An arginine, set in a loop beside a tyrosine and an aspartate, is the landmark of this site on deoxyuridine 5'-triphosphate nucleotidohydrolase from Weeksellaceae. The neighboring strands offer nonpolar isoleucine and leucine side chains. What should an antibody Fv bring to such a surface?

Target: MKVKVINISKHALPEYKTALSAGMDLTANIDAPIELKPLERRLIPTGLSIELPAGYEAQVRPRSGMALKYGLTCLNSPGTIDADYRGEIGVILANVSNEAVTINDGERIAQLVIAKHETVEWEESNALNETERGAGGFGSTGKQ

Starting design: VH: QVQLLESGAVLARPGTSVKISCKASGFTFKGFAMHWVKQRPGQGLEWIGGNNAHYGYTMYDPKFQGRVTITADTSTSTVFMELSSLRSEDTAVYYCAREERFYFDYWGQGTLVTVSS VL: DIQMTQSPSSLSASVGDRVTITCKASQDIKNGVSWYQQKPEKAPKSLIYYASNLADGVPSRFSGSGSGTDYTLTISSLQPEDFATYYCLQRGSNPATFGGGTKVEIK

This is the structural model for those sequences.
């Protein structure tokens, strides 16, 4: 699918690493290195704004390598970007390690996942169907 | 429709503080960044800082850091700017502006702050 | 900080003239420029964003162009209501910075 993007950053647009990748790396767009002390959090700009089609969200998620090696996470993971949001995509990085970590311009600090979502209309009910896990039986499925 | 309504003109003495407001309507306040822009009489526009209500984050031009506090109240859809230790060069009109897609698409009417010795 | 050098600082032109205003950034701002019109005693009004996109409700006689460090606002046929001061704004780097302004006088 096509998603319109405005890129005012110093860096190239995010790309999928492989044809089967679910996410793209987001890069920091900062003028000088940022030091994150232990337990410190910071909003890191990306210089990107996107226009998602209706029925889609974007999610800002930690990169597993950054989390494991440096103790860096996205504090609000997953950060949700609604289809009507046109502001800058930011990354709320948090350092949950006991050592300071430096973020440099252009580093890949998070991943962006585009996902389809549903919206619900509630139907209030007095009863819900039984399922195999609730009934303790075998093989059968609820109907609805 | 989008409207940004700023608080009324202020006359203040040097060394004191002023807090002005910008009440937003016609849009979901939490989805946007709100900025303050200074204009001295007969002069150009100067960015002071902004509050991104989506992230709950505030940024400032370093020239104003330490004297300006920008806050937001999402329950009233209002952004505030407080400027302390007032000087004569702080005499200016202060505009609030909404940002989307990296530009200021809507502006308040401006608040005149006069600092008189 | 990115410096935005706007020129000219003022100009006089007749109704129907083509008017060109330029902004030069001290470094590449990747089309992160917007243009504003301000009339005396009024708030600024957005004209152009992302270098060349018309803001909603802006007449088509306004256009923006440029890339890299050099950006231009053009008014193809000046109208009486276009008497104003024009500003560029860069958002490619914090702090955001405005150009010095261009006062357009109609004669």
């Amino acid at each position: 699918m096509k998603v319109k993007v405005i890129n005012i950053s110093k860096h190239a647009l995010p790309e999928y690493k492989t044809a089967l990748s679910a996410g793209m790396d987001l890069t920091a767009n900062i003028d000088a290195p940022i030091e994150l002390k232990p337990l410190e959090r910071r909003l890191i700009p990306t210089g990107l704004s996107i226009e998602l089609p209706a029925g889609y969200e974007a999610q800002v998620r930690p990169r597993s390598g950054m989390a494991l090696k440096y103790g860096l996470t996205c504090l609000n993971s997953p950060g949700t970007i609604d289809a009507d949001y046109r502001g800058e995509i930011g990354v709320i990085l948090a350092n949950v390690s006991n050592e300071a970590v430096t973020i440099n311009d252009g580093e890949r600090i998070a991943q962006l996942v585009i996902a389809k979502h549903e919206t619900v209309e509630w139907e209030e009910s007095n009863a819900l169907n039984e399922t195999e896990r609730g009934a303790g039986g075998f093989g059968s499925t609820g109907k609805q | 429709q989008v409207q940004l309504l700023e608080s009324g003109a202020v006359l203040a003495r040097p060394g004191t503080s002023v807090k002005i407001s910008c009440k937003a309507s016609g849009f979901t306040f939490k989805g946007f960044a709100m900025h303050w822009v200074k204009q001295r009489p007969g002069q150009g526009l100067e960015w002071i800082g902004g509050n991104n209500a989506h992230y709950g984050y505030t940024m400032y031009d370093p020239k104003f850091q330490g004297r300006v506090t920008i806050t937001a109240d999402t329950s009233t859809s209002t952004v505030f700017m407080e400027l302390s230790s007032l000087r004569s060069e702080d005499t200016a009109v202060y505009y609030c502006a909404r940002e989307e897609r990296f530009y200021f698409d809507y502006w308040g009417q401006g608040t005149l702050v006069t600092v008189s010795s | 900080d990115i410096q935005m050098t706007q020129s000219p600082s003022s100009l006089s032109a007749s109704v129907g003239d083509r008017v060109t205003i330029t902004c030069k950034a001290s470094q590449d701002i990747k089309n992160g420029v917007s243009w504003y019109q301000q009339k005396p005693e009024k708030a600024p009004k957005s004209l152009i964003y992302y270098a060349s996109n018309l803001a909603d409700g802006v007449p088509s006689r306004f256009s923006g162009s440029g890339s890299g460090t050099d950006y231009t606002l053009t008014i193809s046929s000046l109208q009486p209501e276009d008497f104003a001061t024009y500003y560029c704004l860069q958002r490619g780097s914090n702090p955001a910075t405005f150009g010095g302004g261009t006062k357009v006088e109609i004669k």

All structures here are models, and the effects on binding are computed estimates that no experiment has tested. Antibody residues are marked VH or VL and numbered sequentially along each chain, while unmarked residues belong to the target. Each variant is built on the best design so far and compared with it.

VL S93, in CDR-L3, hydrogen-bonds to D31. What happens when VL S93R offers that aspartate a positive charge?

Prediction: Computed binding stays about level, and the serine remains. The arginine forms a salt bridge with D31 but also lies against K10, so attraction and repulsion may cancel.

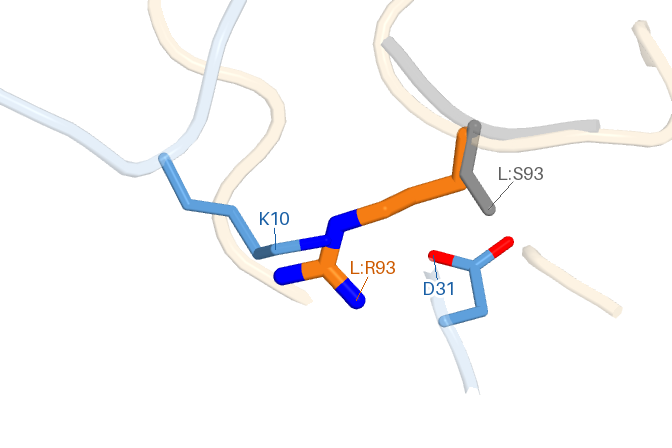
VL S93R beside K10 and D31, with the old side chain gray, the new one orange and target residues blue. Here and below, any dashes link polar atoms that lie close in one sampled model; some don't hold up in repeat predictions, and the text doesn't count them.

VH Y55, in CDR-H2, rests against L43, G90 and I92 and hydrogen-bonds to the G90 backbone. How does VH Y55V fare together with VL S93G, which removes the hydroxyl that meets D31?

Prediction: The variant is predicted to bind far more weakly and is dropped. The model cannot place it reliably, so its contacts are unknown. Valine lacks tyrosine's reach and hydroxyl, a plausible cause, though either mutation could contribute.

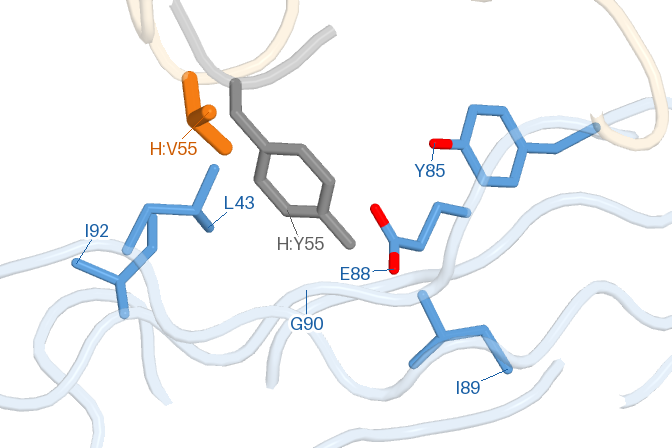
VH Y55V with target residues including L43, G90 and I92.

In CDR-H3, VH R101 touches I6, and its backbone hydrogen-bonds to that of R86, the landmark arginine. VL N94 only grazes D31. What follows from VH R101M/VL N94S?

Prediction: Computed binding goes up, and both mutations are carried forward. Methionine keeps the I6 contact and the backbone bond, and the serine still just brushes D31. Removing a positive charge near R86 may help, but the contacts show no clear cause and neither mutation is tested alone.

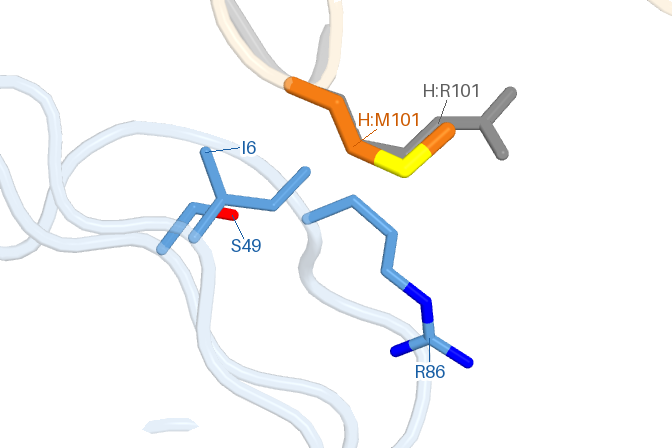
VH R101M with I6, S49 and R86.

Arginine is long and can donate hydrogen bonds. What does VH Y55R do where the tyrosine meets L43, G90 and I92?

Prediction: This mutation is predicted to be severely damaging, so the tyrosine stays. No dependable bound arrangement emerges. Here the loss traces to a single position, probably because a flexible, charged side chain is a poor substitute for a ring on a nonpolar patch.

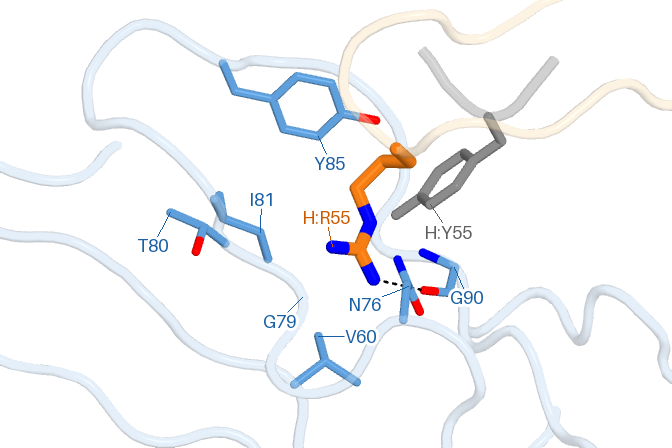
VH Y55R with target residues including T80, I81, Y85 and G90.

VH H54 leans on Y85, and VH E100 on R86. What if both become tyrosine, in VH H54Y/E100Y?

Prediction: Predicted binding is essentially unchanged, and neither mutation is kept. Both contacts persist, and VH Y54 adds hydrogen bonds to the T80 backbone and to the backbone and side chain of D82. Such bonds may only repay the cost of pulling polar groups from water, or the mutations may offset each other.

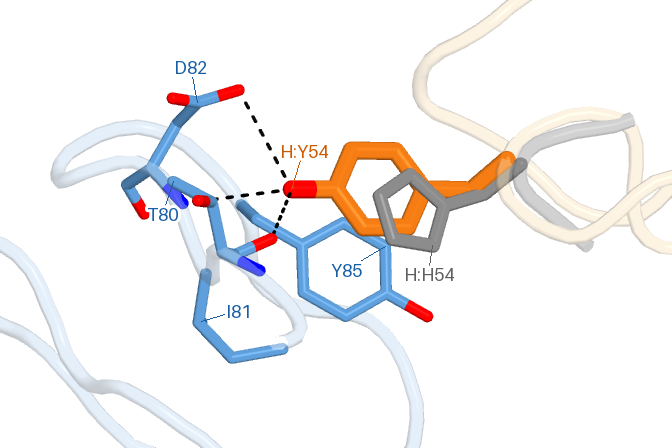
VH H54Y with T80, I81, D82 and Y85.

Suppose the histidine against Y85 becomes phenylalanine, while VL G32, scarcely in contact with I8, becomes tryptophan. Where does VH H54F/VL G32W lead?

Prediction: Computed binding goes down steeply, and the pair is discarded. The modeled placement is too uncertain to interpret. Tryptophan may not fit where glycine sits, although the phenylalanine cannot be cleared of blame.

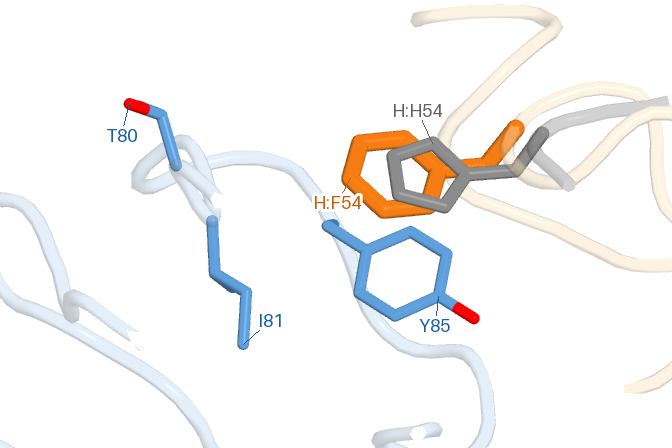
VH H54F with T80, I81 and Y85.

VL V33, in CDR-L1, has no lasting contact with the target. Does VL V33L make a difference?

Prediction: The mutation is predicted to be tolerated, without gain, and valine stays. Leucine makes no consistent contact either, which probably explains the indifference.

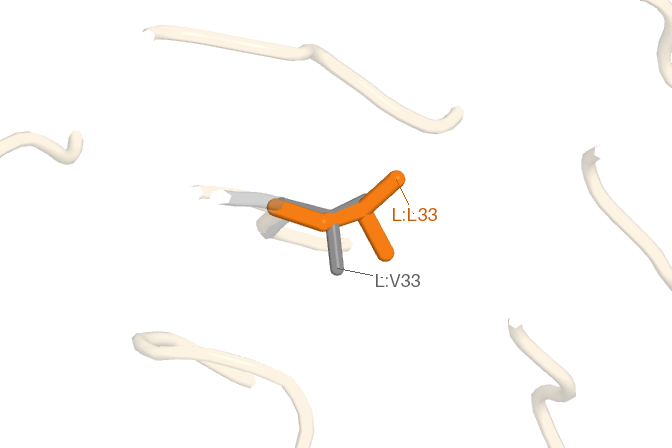
VL V33L, with no target residue near enough to draw.

VL G92 makes only glancing contact with I8. What comes of enlarging it while replacing the tyrosine over L43, G90 and I92, in VH Y55R/VL G92F?

Prediction: Predicted binding is greatly reduced, and the variant is set aside with no trustworthy model of its interface. VH Y55R alone causes a large loss, so we learn only that the phenylalanine does not rescue it.

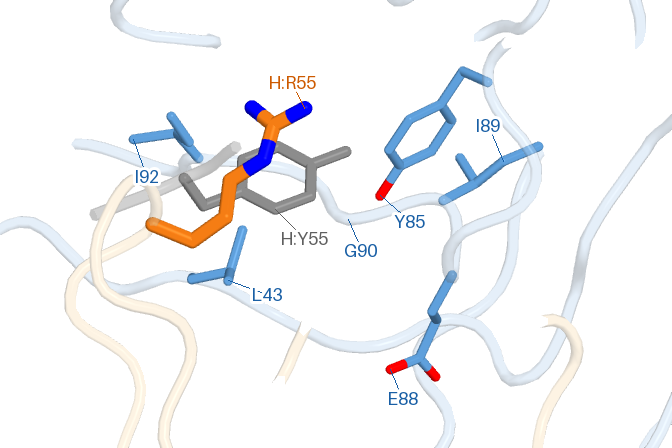
VH Y55R with target residues including L43, Y85, G90 and I92.

Another tyrosine, VL Y50 in CDR-L2, lies along I6, N7 and I8 and hydrogen-bonds to the N7 backbone, much as VH Y55 does at G90. What is the effect of VH Y55T/VL Y50L?

Prediction: The pair is predicted to be highly damaging, and both tyrosines are retained. The complex has no well-defined arrangement. Threonine is short and leucine has no hydroxyl, so each may forfeit packing or a hydrogen bond, in shares we cannot separate.

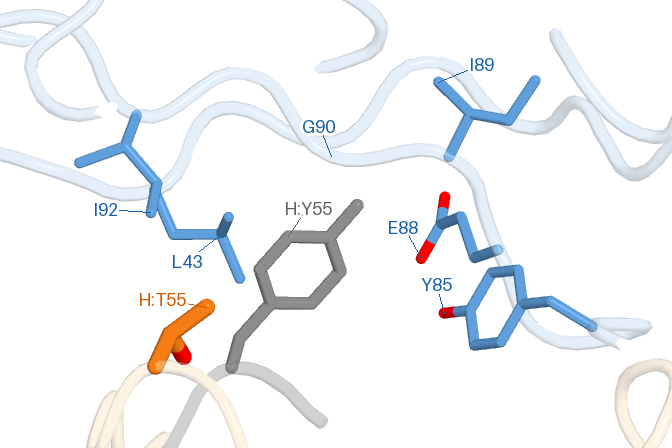
VH Y55T with target residues including L43, G90 and I92.

VH Y57 sits against L43. What happens when VH Y57F takes away its hydroxyl?

Prediction: Computed binding hardly moves, and the mutation is not adopted. Phenylalanine still meets L43, suggesting that the ring supplies what matters here.

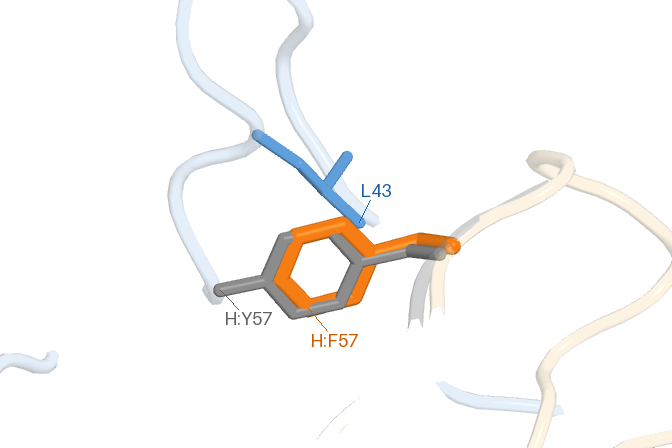
VH Y57F beside L43.

VH E100 lies against the oppositely charged R86. How does a shorter, neutral side chain fare, in VH E100N?

Prediction: The variant is predicted to bind more tightly and becomes the best design so far. Asparagine only skims R86, but CDR-H1 gains contacts: VH T28 touches and hydrogen-bonds to D84, and the VH G31 backbone bonds to that of R86. A smaller residue may let these loops settle together, which would also fit the lack of gain with the bulky tyrosine.

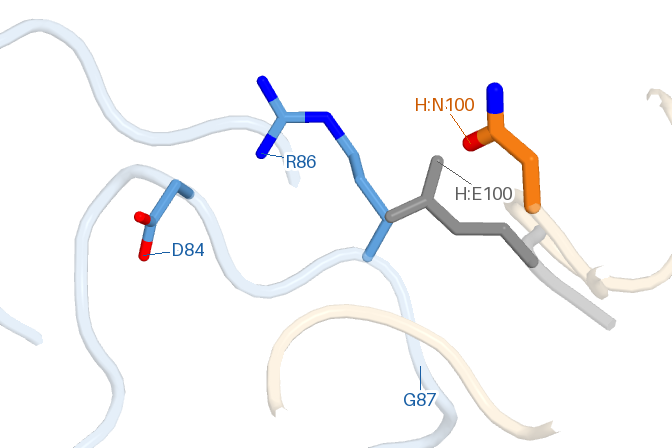
VH E100N with D84, R86 and G87.

VH A33 makes no stable contact with the target, while VL K30 runs along I8, S9 and K10. What do you expect of VH A33P/VL K30R?

Prediction: Predicted binding is improved, and both mutations are kept. Proline meets G87, while arginine preserves the lysine's contacts and adds a hydrogen bond to the I8 backbone. VH M101 also now reaches V5 and I50. Proline may stiffen CDR-H1 and arginine may anchor CDR-L1, but the credit belongs to the pair.

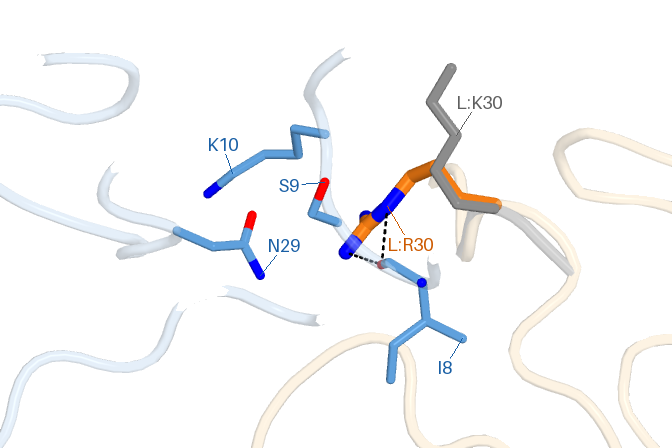
VL K30R with I8, S9, K10 and N29.

VH M101 now contacts V5, I6, S49, I50 and R86, with its backbone bonded to R86. What does the small, polar threonine of VH M101T do?

Prediction: Computed binding is much the same, so methionine stays. Threonine retains S49, R86 and the backbone bond but loses the nonpolar contacts, which apparently contribute little on balance.

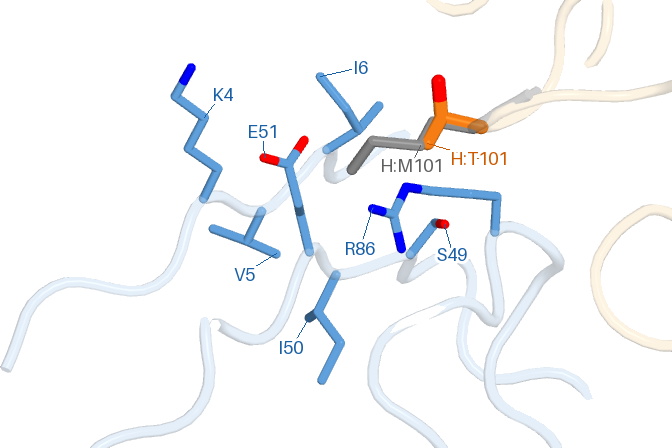
VH M101T with target residues including V5, I6, S49, I50 and R86.

VH F32 rests on R86, and VH F102 nestles among I6, I8, G47, L48, S49 and E88. How does VH F32I/F102Y turn out?

Prediction: This variant is predicted to bind much more weakly and is rejected. Tyrosine keeps the ring's contacts and adds hydrogen bonds to E88 and the L48 backbone, and VH P33 gains Y85. However, isoleucine leaves R86 and merely grazes D84, VH T28 lets go of D84, and VH G31 loses its bond to R86. A loosened CDR-H1 is a likely cause, though burying the new hydroxyl could also be costly.

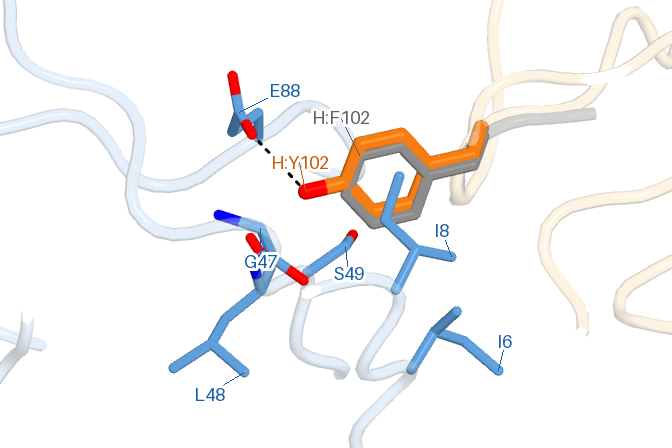
VH F102Y with I6, I8, G47, L48, S49 and E88.

VH G31 holds R86 through a bond between backbones. What happens when VH G31K gives it a charged side chain?

Prediction: Predicted binding is about unchanged, and glycine remains. Lysine keeps that bond, forms salt bridges with D82 and D84, and lies against D84 and Y85, while VL R30 gains a bond to the S9 backbone. Yet VH T28 loses its hold on D84, so the variant may simply trade interactions.

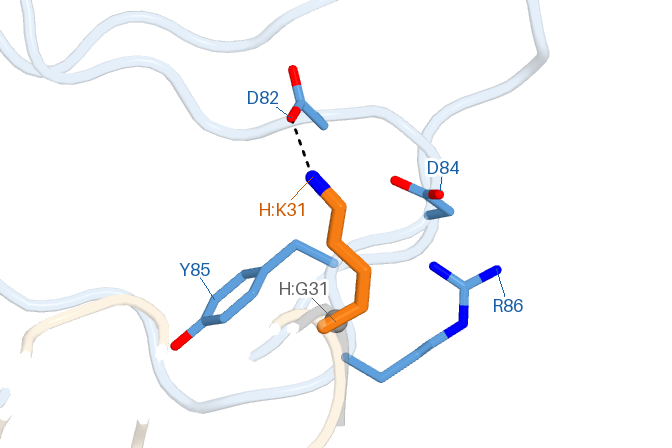
VH G31K with D82, D84, Y85 and R86.

What if the methionine spanning V5, I6, S49, I50 and R86 becomes branched but stays nonpolar, in VH M101L?

Prediction: Leucine is predicted to be tolerated, with no advantage, and is not kept. It holds I6, S49, R86 and the backbone bond but gives up V5 and I50, while VL R30 gains a bond to the S9 backbone. Since methionine, threonine and leucine fare alike, the backbone bond may matter more than the shape of an uncharged side chain.

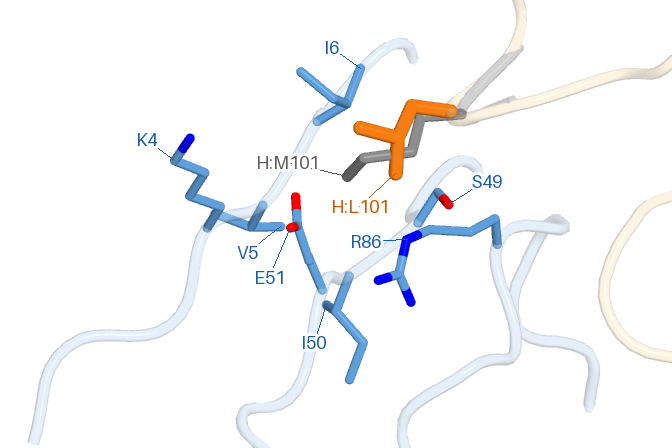
VH M101L with target residues including V5, I6, S49, I50 and R86.

The best design overall carries VH A33P/E100N/R101M and VL K30R/N94S. It is predicted to bind far more tightly than the start, with a confidently modeled interface.

Final design: VH: QVQLLESGAVLARPGTSVKISCKASGFTFKGFPMHWVKQRPGQGLEWIGGNNAHYGYTMYDPKFQGRVTITADTSTSTVFMELSSLRSEDTAVYYCARENMFYFDYWGQGTLVTVSS VL: DIQMTQSPSSLSASVGDRVTITCKASQDIRNGVSWYQQKPEKAPKSLIYYASNLADGVPSRFSGSGSGTDYTLTISSLQPEDFATYYCLQRGSSPATFGGGTKVEIK

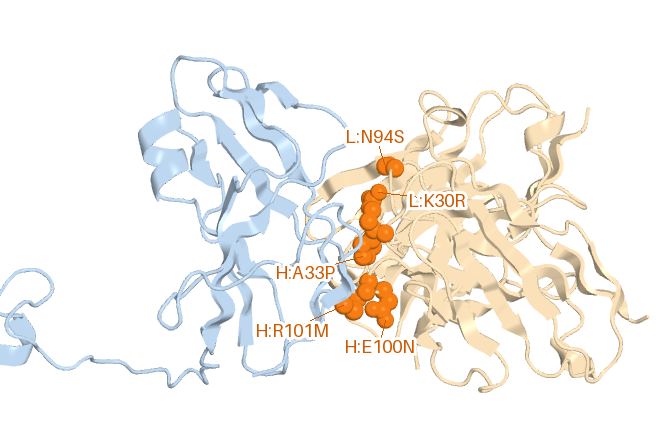
The final complex, with the target pale blue, the binder pale orange and side chains that differ from the start as orange spheres.

So what does this target want? The predictions favor aromatic rings on its nonpolar strands. The clearest case is VH Y55 over L43, G90 and I92. VH F102 and VL Y50 cover I6 and I8 and appear worth preserving, though both are changed only in pairs. At VH 57, tyrosine or phenylalanine serves.

Around R86, the predictions favor close fit and backbone hydrogen bonds, with a short, neutral asparagine at VH 100, an uncharged residue at VH 101, and VH F32 left against the arginine. VH P33 and VL R30 are predicted to be advantageous together.

The models argue against small or charged replacements for VH Y55 and, less certainly, against bulk at VL 32 or changes that pull CDR-H1 off the target. Added salt bridges and hydrogen bonds do not by themselves raise computed binding, so weigh each against the charges nearby and the contacts it displaces.